# Side-chain edits to a minibinder against a Clostridiaceae DUF2508 family protein

The site on this target, a DUF2508 family protein from a Clostridiaceae bacterium, posed a mixed chemical problem. Its largely helical surface set aromatic and aliphatic side chains among lysines and asparagines, so a binder had to cover nonpolar surface while accommodating charges and hydrogen-bonding groups. All structures and binding effects described here were computed predictions, not measurements.

Target sequence: MIGILKNNATKIFDRIREFDREKKEKKRLEMEYAMLQEELYKTNIQIRSAYNNFNNTTDKDCISYYLFLIKALEARYALLLKQAKDIDYA

Starting binder, 92 residues: MESELLKAALDLAISQYSVADEKSDAKKKGDDAEVGKLSKKASKLLKEGERLRKYLDSEKKAAKDDDDDDALESVKQALNIVKKAEKLLKSE

The two are predicted to dock like this:
Amino acid sequence: MIGILKNNATKIFDRIREFDREKKEKKRLEMEYAMLQEELYKTNIQIRSAYNNFNNTTDKDCISYYLFLIKALEARYALLLKQAKDIDYA
Amino acid sequence: MESELLKAALDLAISQYSVADEKSDAKKKGDDAEVGKLSKKASKLLKEGERLRKYLDSEKKAAKDDDDDDALESVKQALNIVKKAEKLLKSE
Repeated sequence: MIGILKNNATKIFDRIREFDREKKEKKRLEMEYAMLQEELYKTNIQIRSAYNNFNNTTDKDCISYYLFLIKALEARYALLLKQAKDIDYA
Repeated sequence: MESELLKAALDLAISQYSVADEKSDAKKKGDDAEVGKLSKKASKLLKEGERLRKYLDSEKKAAKDDDDDDALESVKQALNIVKKAEKLLKSE
């Protein structure tokens, strides 16, 4: 009887320890997702600025520069989106 | 800001601008064979630009009819991208 009670107490503490690990993992994933959302926001601002600069320039070399810059920023945005989608959160 | 129409316009405009730049360089070097080759490529890209602009004009009307300001902004930006690149390519 005493050995059974000690085993039950051990199972209860193991369950509490597993719950704490699950909580820490969920919090870590939530923080990573929040960091990706901040990077998405910043990248979107950079994209908007690049489009505005493209619209307001007539110089051939500047037009080329902003076309490539926009392409690179759009690719970065797509990569960040993929990383955010790979994170399972609820 | 990201949309498939903007991606298509960017890809086409980059191609149009690259051919315009290569054609300008070939003219400076007097490489008539390369100029001829690039002129054929330019004609194909301008044809694709005409098709994309017609599609974008249709999408612009749809966005206005739906009062979809975000879609309208994206289509206007895509049109501006293609038109600027085509203007340069046509001048070469």

The starting design engaged the target through helices 1 and 3. Each variant was built on, and compared with, the best design up to that point, called the baseline. Edits always refer to binder residues.

## Met1Leu + Ser18Asn + Asp21Glu

This variant was flagged as probably neutral for predicted affinity. Loop position 1 made no steady target contact with either residue, and Asn18 in helix 1 only grazed target Phe68. Glu21 kept the salt bridge that Asp21 had made to target Lys60, suggesting that either length of acid could reach the flexible lysine. The baseline was retained.

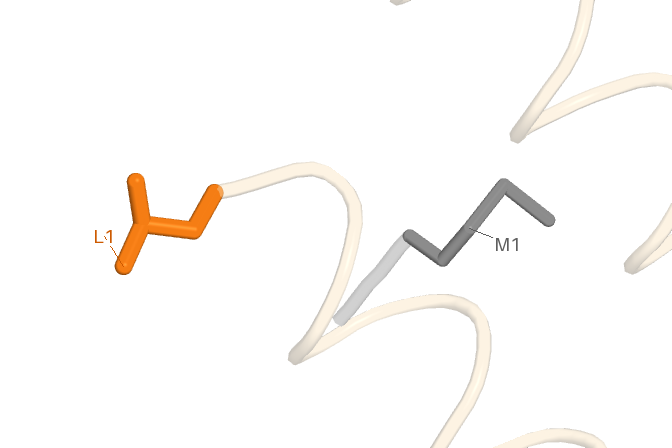
Met1Leu, with the old binder laid onto the new pose and no target residue near enough to draw; close-ups show old side chains in gray, new ones in orange and target residues in blue. In every panel, a dashed line is a polar contact in that particular model; a bond that most other predictions lack is treated as absent in the text.

## Glu2Gln + Gln77Lys

The sequence containing these edits was predicted to bind about as tightly as the baseline. Loop position 2 stayed clear of the target. In helix 3, Lys77 lay against target Tyr51 as the glutamine had, but lost the hydrogen bond to target Asn55, which therefore appeared dispensable here. Neither edit was kept.

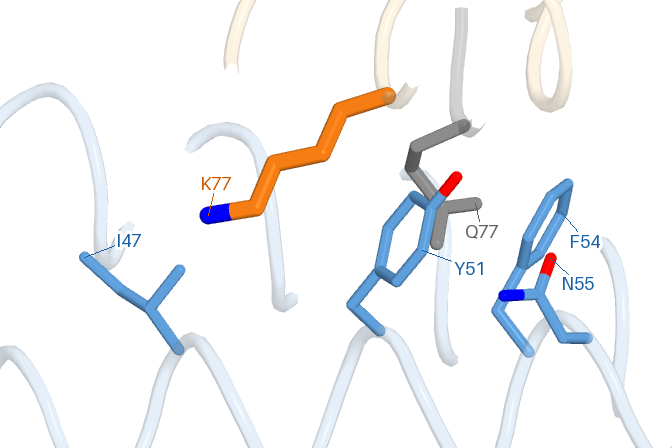
Gln77Lys with target Ile47, Tyr51, Phe54 and Asn55.

## Glu2Pro + Lys7Phe

With these edits in place, predicted binding was stronger than for the baseline. Lys7 in helix 1 had made no steady contact, whereas Phe7 packed against target Lys71, Glu74 and Ala75. An aromatic ring can cover both an alanine methyl and the nonpolar stems of charged residues, which plausibly explained the gain, although a contribution from the noncontacting Pro2 could not be excluded.

Binder Leu6 also gained packing on target Glu74, and binder Leu10 on target Lys71. The salt bridge to target Lys60 passed from binder Asp21 to Glu92. This variant became the baseline.

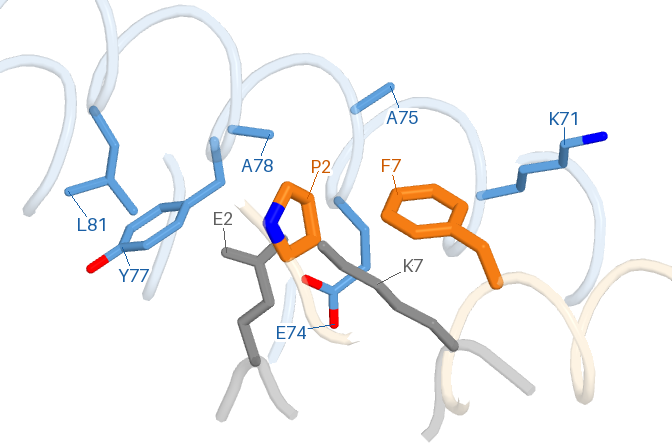
Lys7Phe and Glu2Pro with target Lys71, Glu74, Ala75, Tyr77, Ala78 and Leu81.

## Leu10Trp + Ile81Lys + Lys84Trp

These edits, when placed in the baseline, shifted predicted binding very unfavorably, and the complex could not be modelled with confidence. Leu10 had covered target Ile70 and Lys71, and Ile81 target Tyr51 and Phe54. Lys84 had hydrogen-bonded to the backbone of target Phe54, Asn55 and Thr57 while resting against Phe54 and Ile63. Bulky indoles and a charge facing aromatic rings could each have disrupted this arrangement. The variant was dropped.

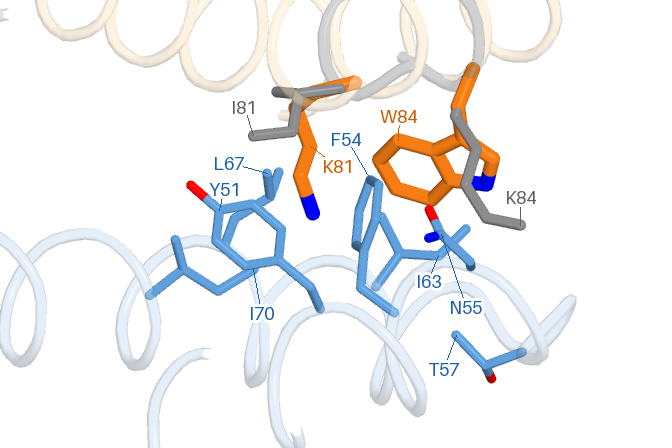
Lys84Trp and Ile81Lys laid onto the earlier design's pose, with target Tyr51, Phe54, Asn55, Thr57, Ile63, Leu67 and Ile70.

## Glu73Val + Ile81Asp + Lys84Glu

Under this variant, the modelled interaction was strongly disfavored, with no reliable pose. All the edits lay in helix 3. Valine could not reproduce the salt bridge from Glu73 to target Arg48, and Asp81 put a charge where isoleucine had met aromatic rings. Glu84 replaced a hydrogen-bond donor with an acceptor, a likely mismatch for target backbone carbonyls. None was kept.

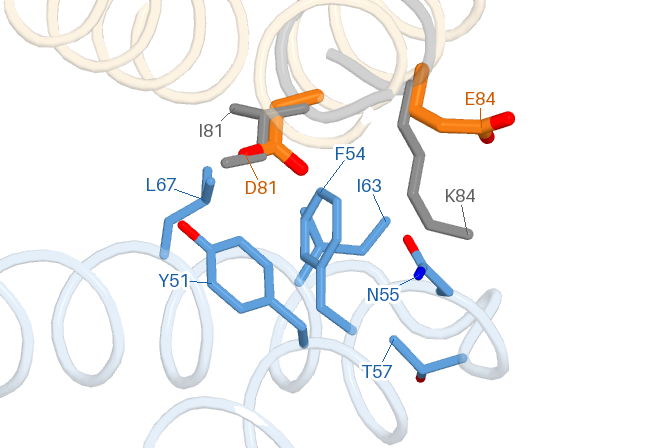
Lys84Glu and Ile81Asp laid onto the earlier design's pose, with target Tyr51, Phe54, Asn55, Thr57, Ile63 and Leu67.

## Glu73Gln + Asn80Ser + Glu92Leu

These edits left the design a weaker predicted binder. Neutralizing position 73 and terminal position 92 removed their salt bridges to target Arg48 and Lys60, respectively, although binder Asp21 resumed pairing with Lys60. Ser80 in helix 3 hydrogen-bonded to target Asn55, which Asn80 had only brushed. That bond evidently did not offset the other changes, and the baseline stood.

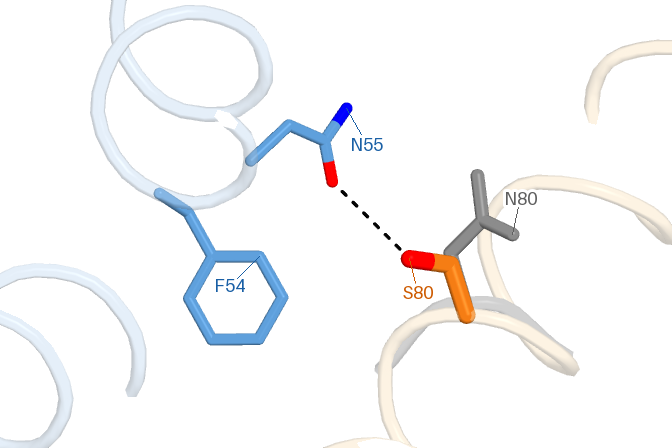
Asn80Ser with target Phe54 and Asn55.

## Ser24Asn + Ile81Gln + Glu92Ala

This variant was flagged for a large predicted affinity loss, and its placement on the target was uncertain. Ser24 in helix 1 had been marginally in contact with target Lys60, and Glu92 had formed a salt bridge with it. Gln81 brought a long polar side chain to target Tyr51 and Phe54, where burying an unpaired amide could have been costly, but that edit was not isolated. The variant was discarded.

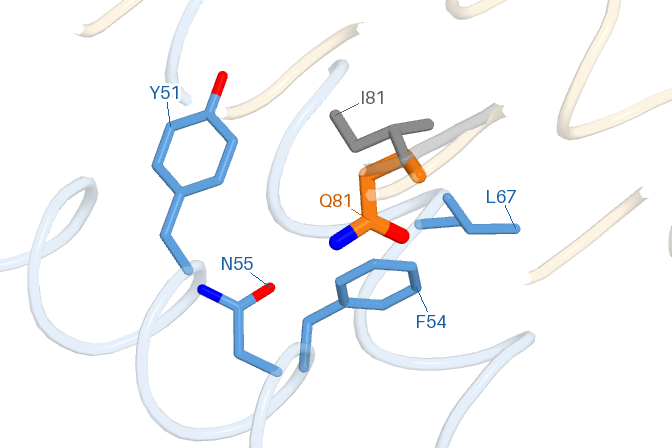
Ile81Gln laid onto the earlier design's pose, with target Tyr51, Phe54, Asn55 and Leu67.

## Ile14Val + Glu92Asp

The sequence containing this pair was predicted to bind more loosely. Each edit shortened a side chain by one carbon. Val14 in helix 1 still met target Leu67 and Phe68, perhaps less snugly, and binder Phe7 lost its packing on target Lys71. Asp92 made no steady contact, leaving target Lys60 to binder Asp21. The baseline was unchanged.

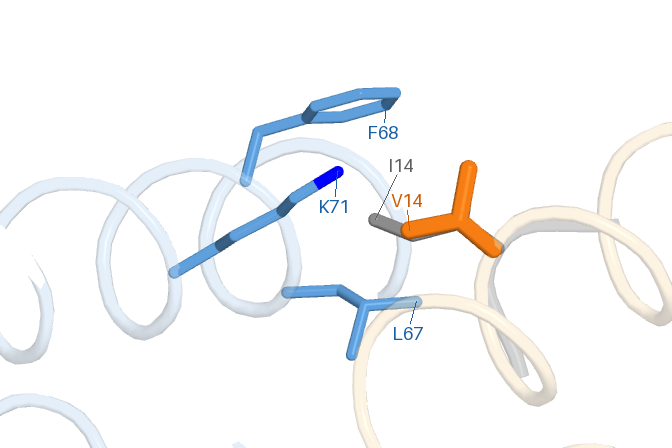
Ile14Val with target Leu67, Phe68 and Lys71.

## Phe7Glu + Ile14Ser + Ile81Phe

With these edits in place, computed binding was weaker. Glu7 gave up the ring's contacts with target Lys71, Glu74 and Ala75, and Ser14 only skimmed target Leu67 and Lys71. Binder Ala13 lost target Leu67, and binder Leu6 moved from target Glu74 to Tyr51. Phe81 kept target Tyr51 and Phe54 and added Ile70, so the loss more likely arose from stripping nonpolar surface from helix 1. The edits were not kept.

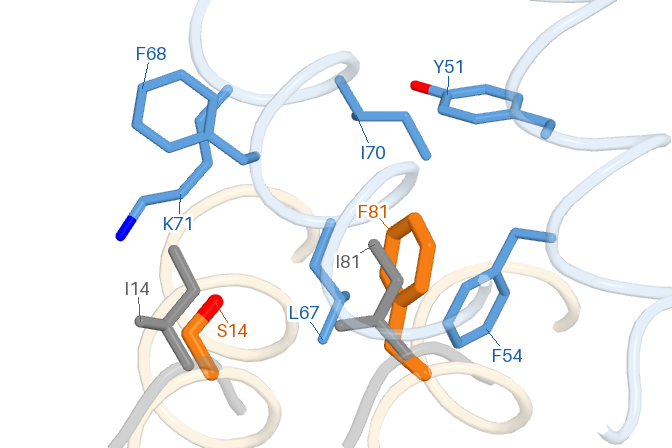
Ile81Phe and Ile14Ser with target Tyr51, Phe54, Leu67, Phe68, Ile70 and Lys71.

## Pro2Ile + Asn80His

This pair, when placed in the baseline, shifted predicted binding unfavorably. Position 2 remained away from the target, while His80 packed against target Phe54 and Asn55 and hydrogen-bonded to the latter, engaging them more than Asn80 had. The contacts did not explain the loss, and the variant was set aside.

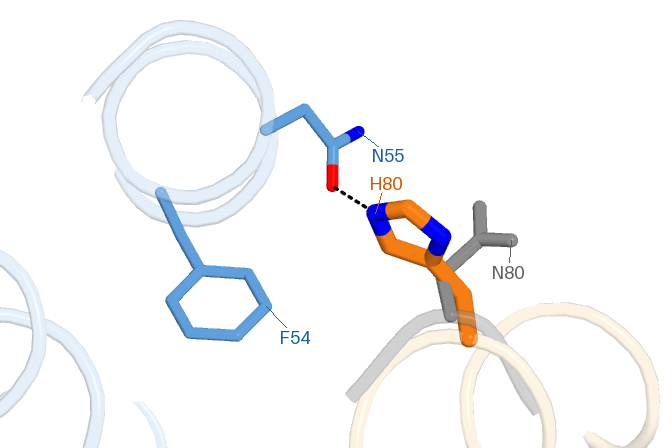
Asn80His with target Phe54 and Asn55.

## Leu6Ile + Gln16Leu + Ala85Thr

Under this variant, the modelled interaction was favored. In helix 1, Ile6 packed on target Glu74 as leucine had, and position 16 stayed out of contact. In helix 3, Thr85 lightly touched target Phe54, Ile63 and Leu67, where alanine had made no steady contact. Target Lys60 switched from binder Glu92 back to Asp21. Better filling near the target's nonpolar residues may have helped, but these small changes did not clearly account for the gain. The variant became the baseline.

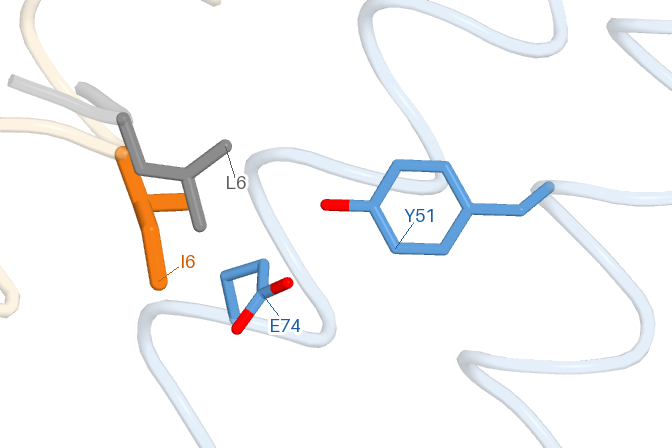
Leu6Ile with target Tyr51 and Glu74.

## Phe7Tyr + Asp11Met

These edits left the design a much weaker predicted binder. Tyr7, despite differing from phenylalanine only by a hydroxyl, held no steady contact. Met11 exchanged a salt bridge to target Lys71 for a glancing touch. Binder Ile14 also lost target Leu67, and binder Ile81 lost target Tyr51. Disturbing both the ring and the acid around target Lys71 may have loosened the wider interface. Neither edit was kept.

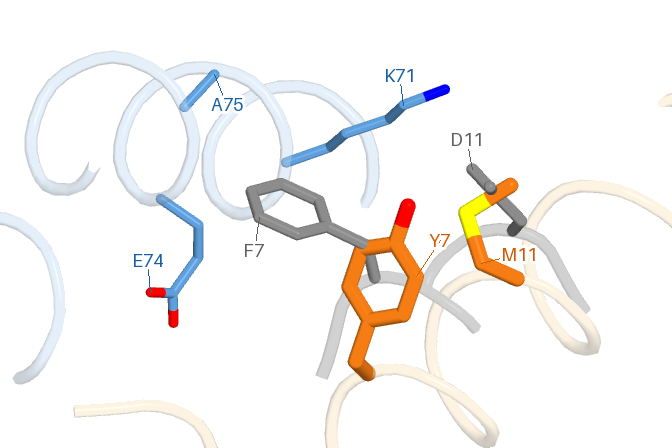
Phe7Tyr and Asp11Met with target Lys71, Glu74 and Ala75.

## Ala13Gly + Gln77Asn + Ile81Thr

This variant was flagged for a predicted affinity gain. Gly13 in helix 1 retained only slight contact with target Leu67. Asn77 preserved the packing on target Tyr51 and the hydrogen bond to Asn55, while Thr81 kept target Phe54 but released Tyr51. Binder Lys84 gained packing on target Asn55.

The smaller side chains may have let helix 3 settle closer, although no single edit could be credited. Unlike the lysine, aspartate and glutamine tried at position 81, threonine preserved isoleucine's β-branched shape. The variant became the baseline.

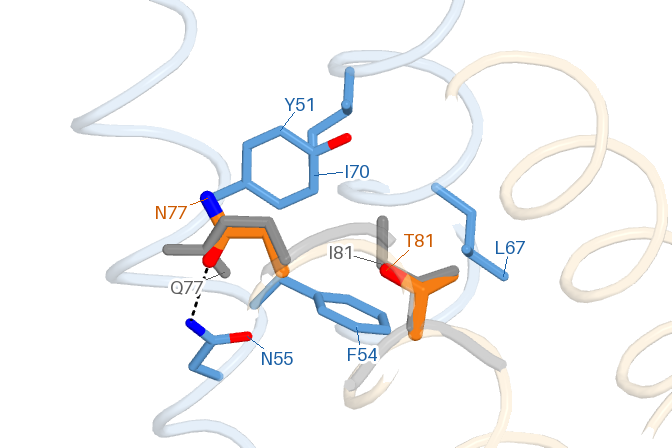
Ile81Thr and Gln77Asn with target Tyr51, Phe54, Asn55, Leu67 and Ile70.

## Leu10Phe + Asp11Lys + Ile14Ser

The sequence containing these edits was predicted to bind far more loosely and yielded no dependable pose. Phe10 added bulk where leucine had met target Ile70 and Lys71. Lys11 put a like charge in place of the salt-bridge partner of target Lys71, and Ser14 removed nonpolar cover from target Leu67 and Phe68. Any of these could have unseated helix 1, and the baseline was retained.

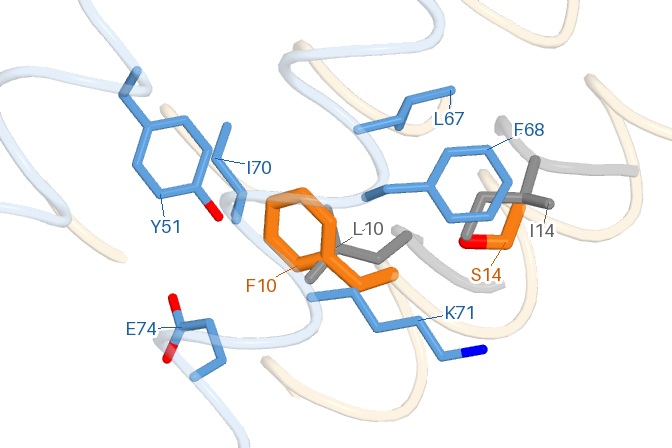
Leu10Phe and Ile14Ser laid onto the earlier design's pose, with target Tyr51, Leu67, Phe68, Ile70, Lys71 and Glu74.

## Glu73Asp + Glu92Tyr

With this pair in place, predicted binding was about the same. The shorter Asp73 lost the salt bridge to target Arg48, while Tyr92 packed on target Lys60, where Glu92 had no longer made steady contact. Binder Thr85 and Leu88 gained packing on target Leu67 and Ile63, respectively. Hydrogen bonds from binder Asn77 to target Asn55 and from binder Lys84 to the target Phe54 backbone disappeared. Gains and losses apparently balanced, and the edits were not kept.

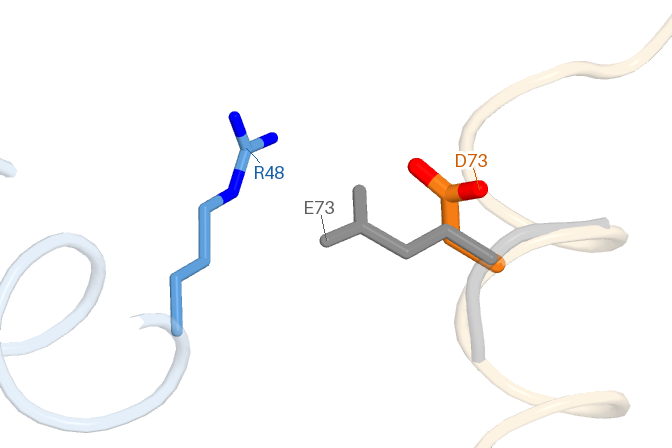
Glu73Asp with target Arg48.

## Ile6Gln + Lys84Val

These edits, when placed in the baseline, shifted computed binding unfavorably. Gln6 scarcely reached target Glu74. Binder Phe7 and Leu10 lost their packing on target Lys71, though binder Ile14 picked it up. Val84 still met target Phe54 and Ile63 but had no side-chain donor for the backbone of target Phe54, Asn55 and Thr57, suggesting that packing alone could not replace lysine. The variant was dropped.

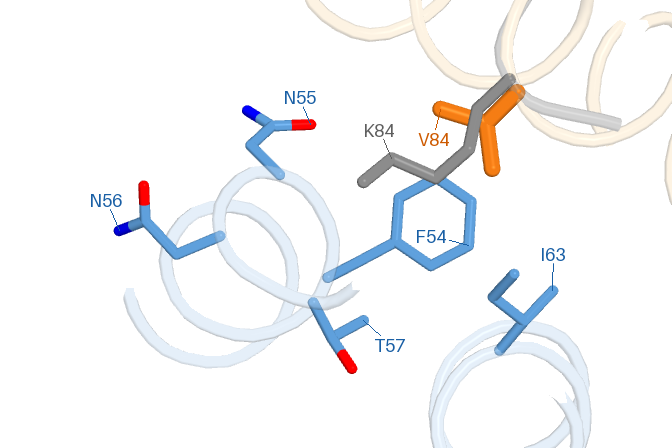
Lys84Val with target Phe54, Asn55, Asn56, Thr57 and Ile63.

## Ile6Tyr + Leu88Tyr

Under this variant, the predicted interaction was strongly disfavored. Tyr6 lost the contact with target Glu74, and neighboring Phe7 came off target Lys71 and Ala75. Tyr88 in helix 3 lay against target Lys60 as leucine had, but the bridge from binder Asp21 to that lysine disappeared. Binder Ile14 and Tyr17 gained packing on target Lys71 and Leu67, respectively, suggesting that the larger rings had displaced helix 1. The baseline stood.

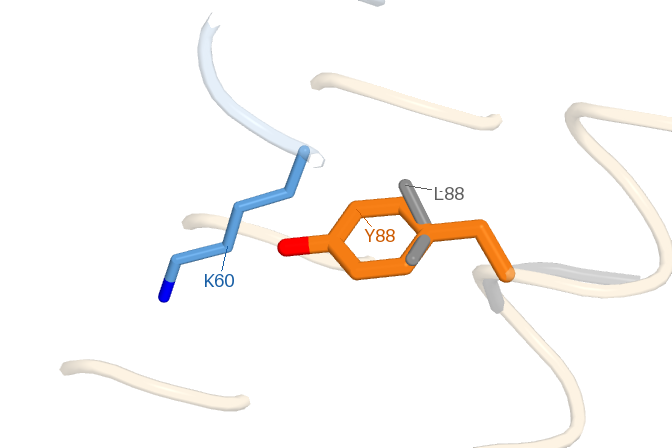
Leu88Tyr with target Lys60.

## Ile6Val + Asn77Ala + Lys84Gln

These edits left the design a far weaker predicted binder. Val6 kept target Glu74, and Ala77 kept target Tyr51 without the hydrogen bond to Asn55. Gln84 retained only packing on target Phe54, losing the backbone hydrogen bonds and the contacts with Asn55 and Ile63. New packing by binder Thr85 on target Leu67 and binder Leu88 on target Ile63 did not compensate. Because the bond from position 77 had been lost without penalty in other variants, position 84 was the likeliest cause. None was kept.

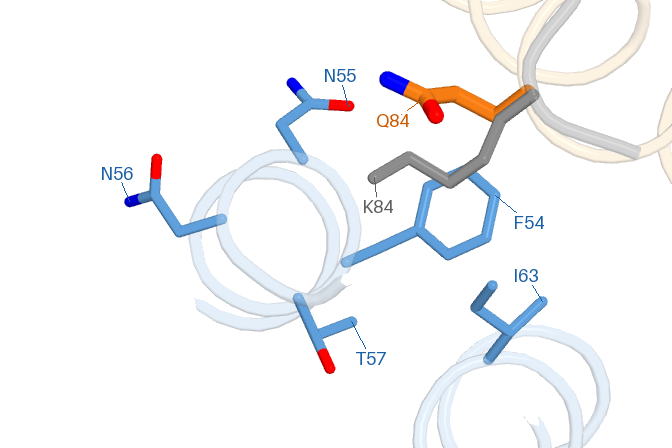
Lys84Gln with target Phe54, Asn55, Asn56, Thr57 and Ile63.

## Final design and preferences of the site

The best design carried Glu2Pro + Leu6Ile + Lys7Phe + Ala13Gly + Gln16Leu + Gln77Asn + Ile81Thr + Ala85Thr. It was predicted to bind far better than the starting design, with a confidently modelled interface.

Final sequence: MPSELIFAALDLGISLYSVADEKSDAKKKGDDAEVGKLSKKASKLLKEGERLRKYLDSEKKAAKDDDDDDALESVKNALNTVKKTEKLLKSE

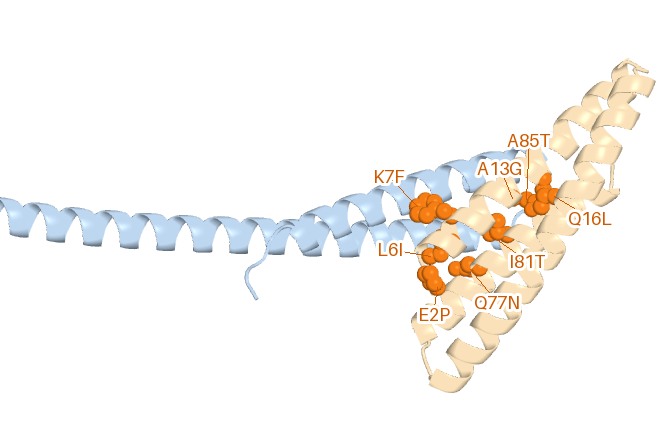
The final complex, with the target in pale blue, the binder in pale orange and side chains that differ from the start as orange spheres.

Because edits came in groups, the preferences of individual positions remained inferences. On helix 1, the predictions favored a nonpolar ridge: Ile6 against target Glu74, Phe7 over target Lys71, Glu74 and Ala75, Leu10 against target Ile70 and Lys71, and Ile14 against target Leu67 and Phe68. They also favored keeping Asp11 paired with target Lys71. Binder Tyr17, never edited, packed on target Lys60 and Ser64.

On helix 3, the predictions favored Lys84, whose amine bonded to the target backbone while its stem packed on Phe54, Asn55 and Ile63. They also favored a compact, branched residue at 81 against target Phe54, an amide at 77 beside target Tyr51 and Asn55, and Leu88 against target Lys60. Peripheral salt bridges, from binder Asp21 to target Lys60 and from binder Asp70 and Glu73 to target Arg48, completed the interface, and those tested appeared more negotiable.

The predictions disfavored variants that replaced Lys84, Phe7 or Asp11, shrank Ile14, put aromatic bulk at binder position 6, 10 or 88, or placed a charged or long polar side chain at 81.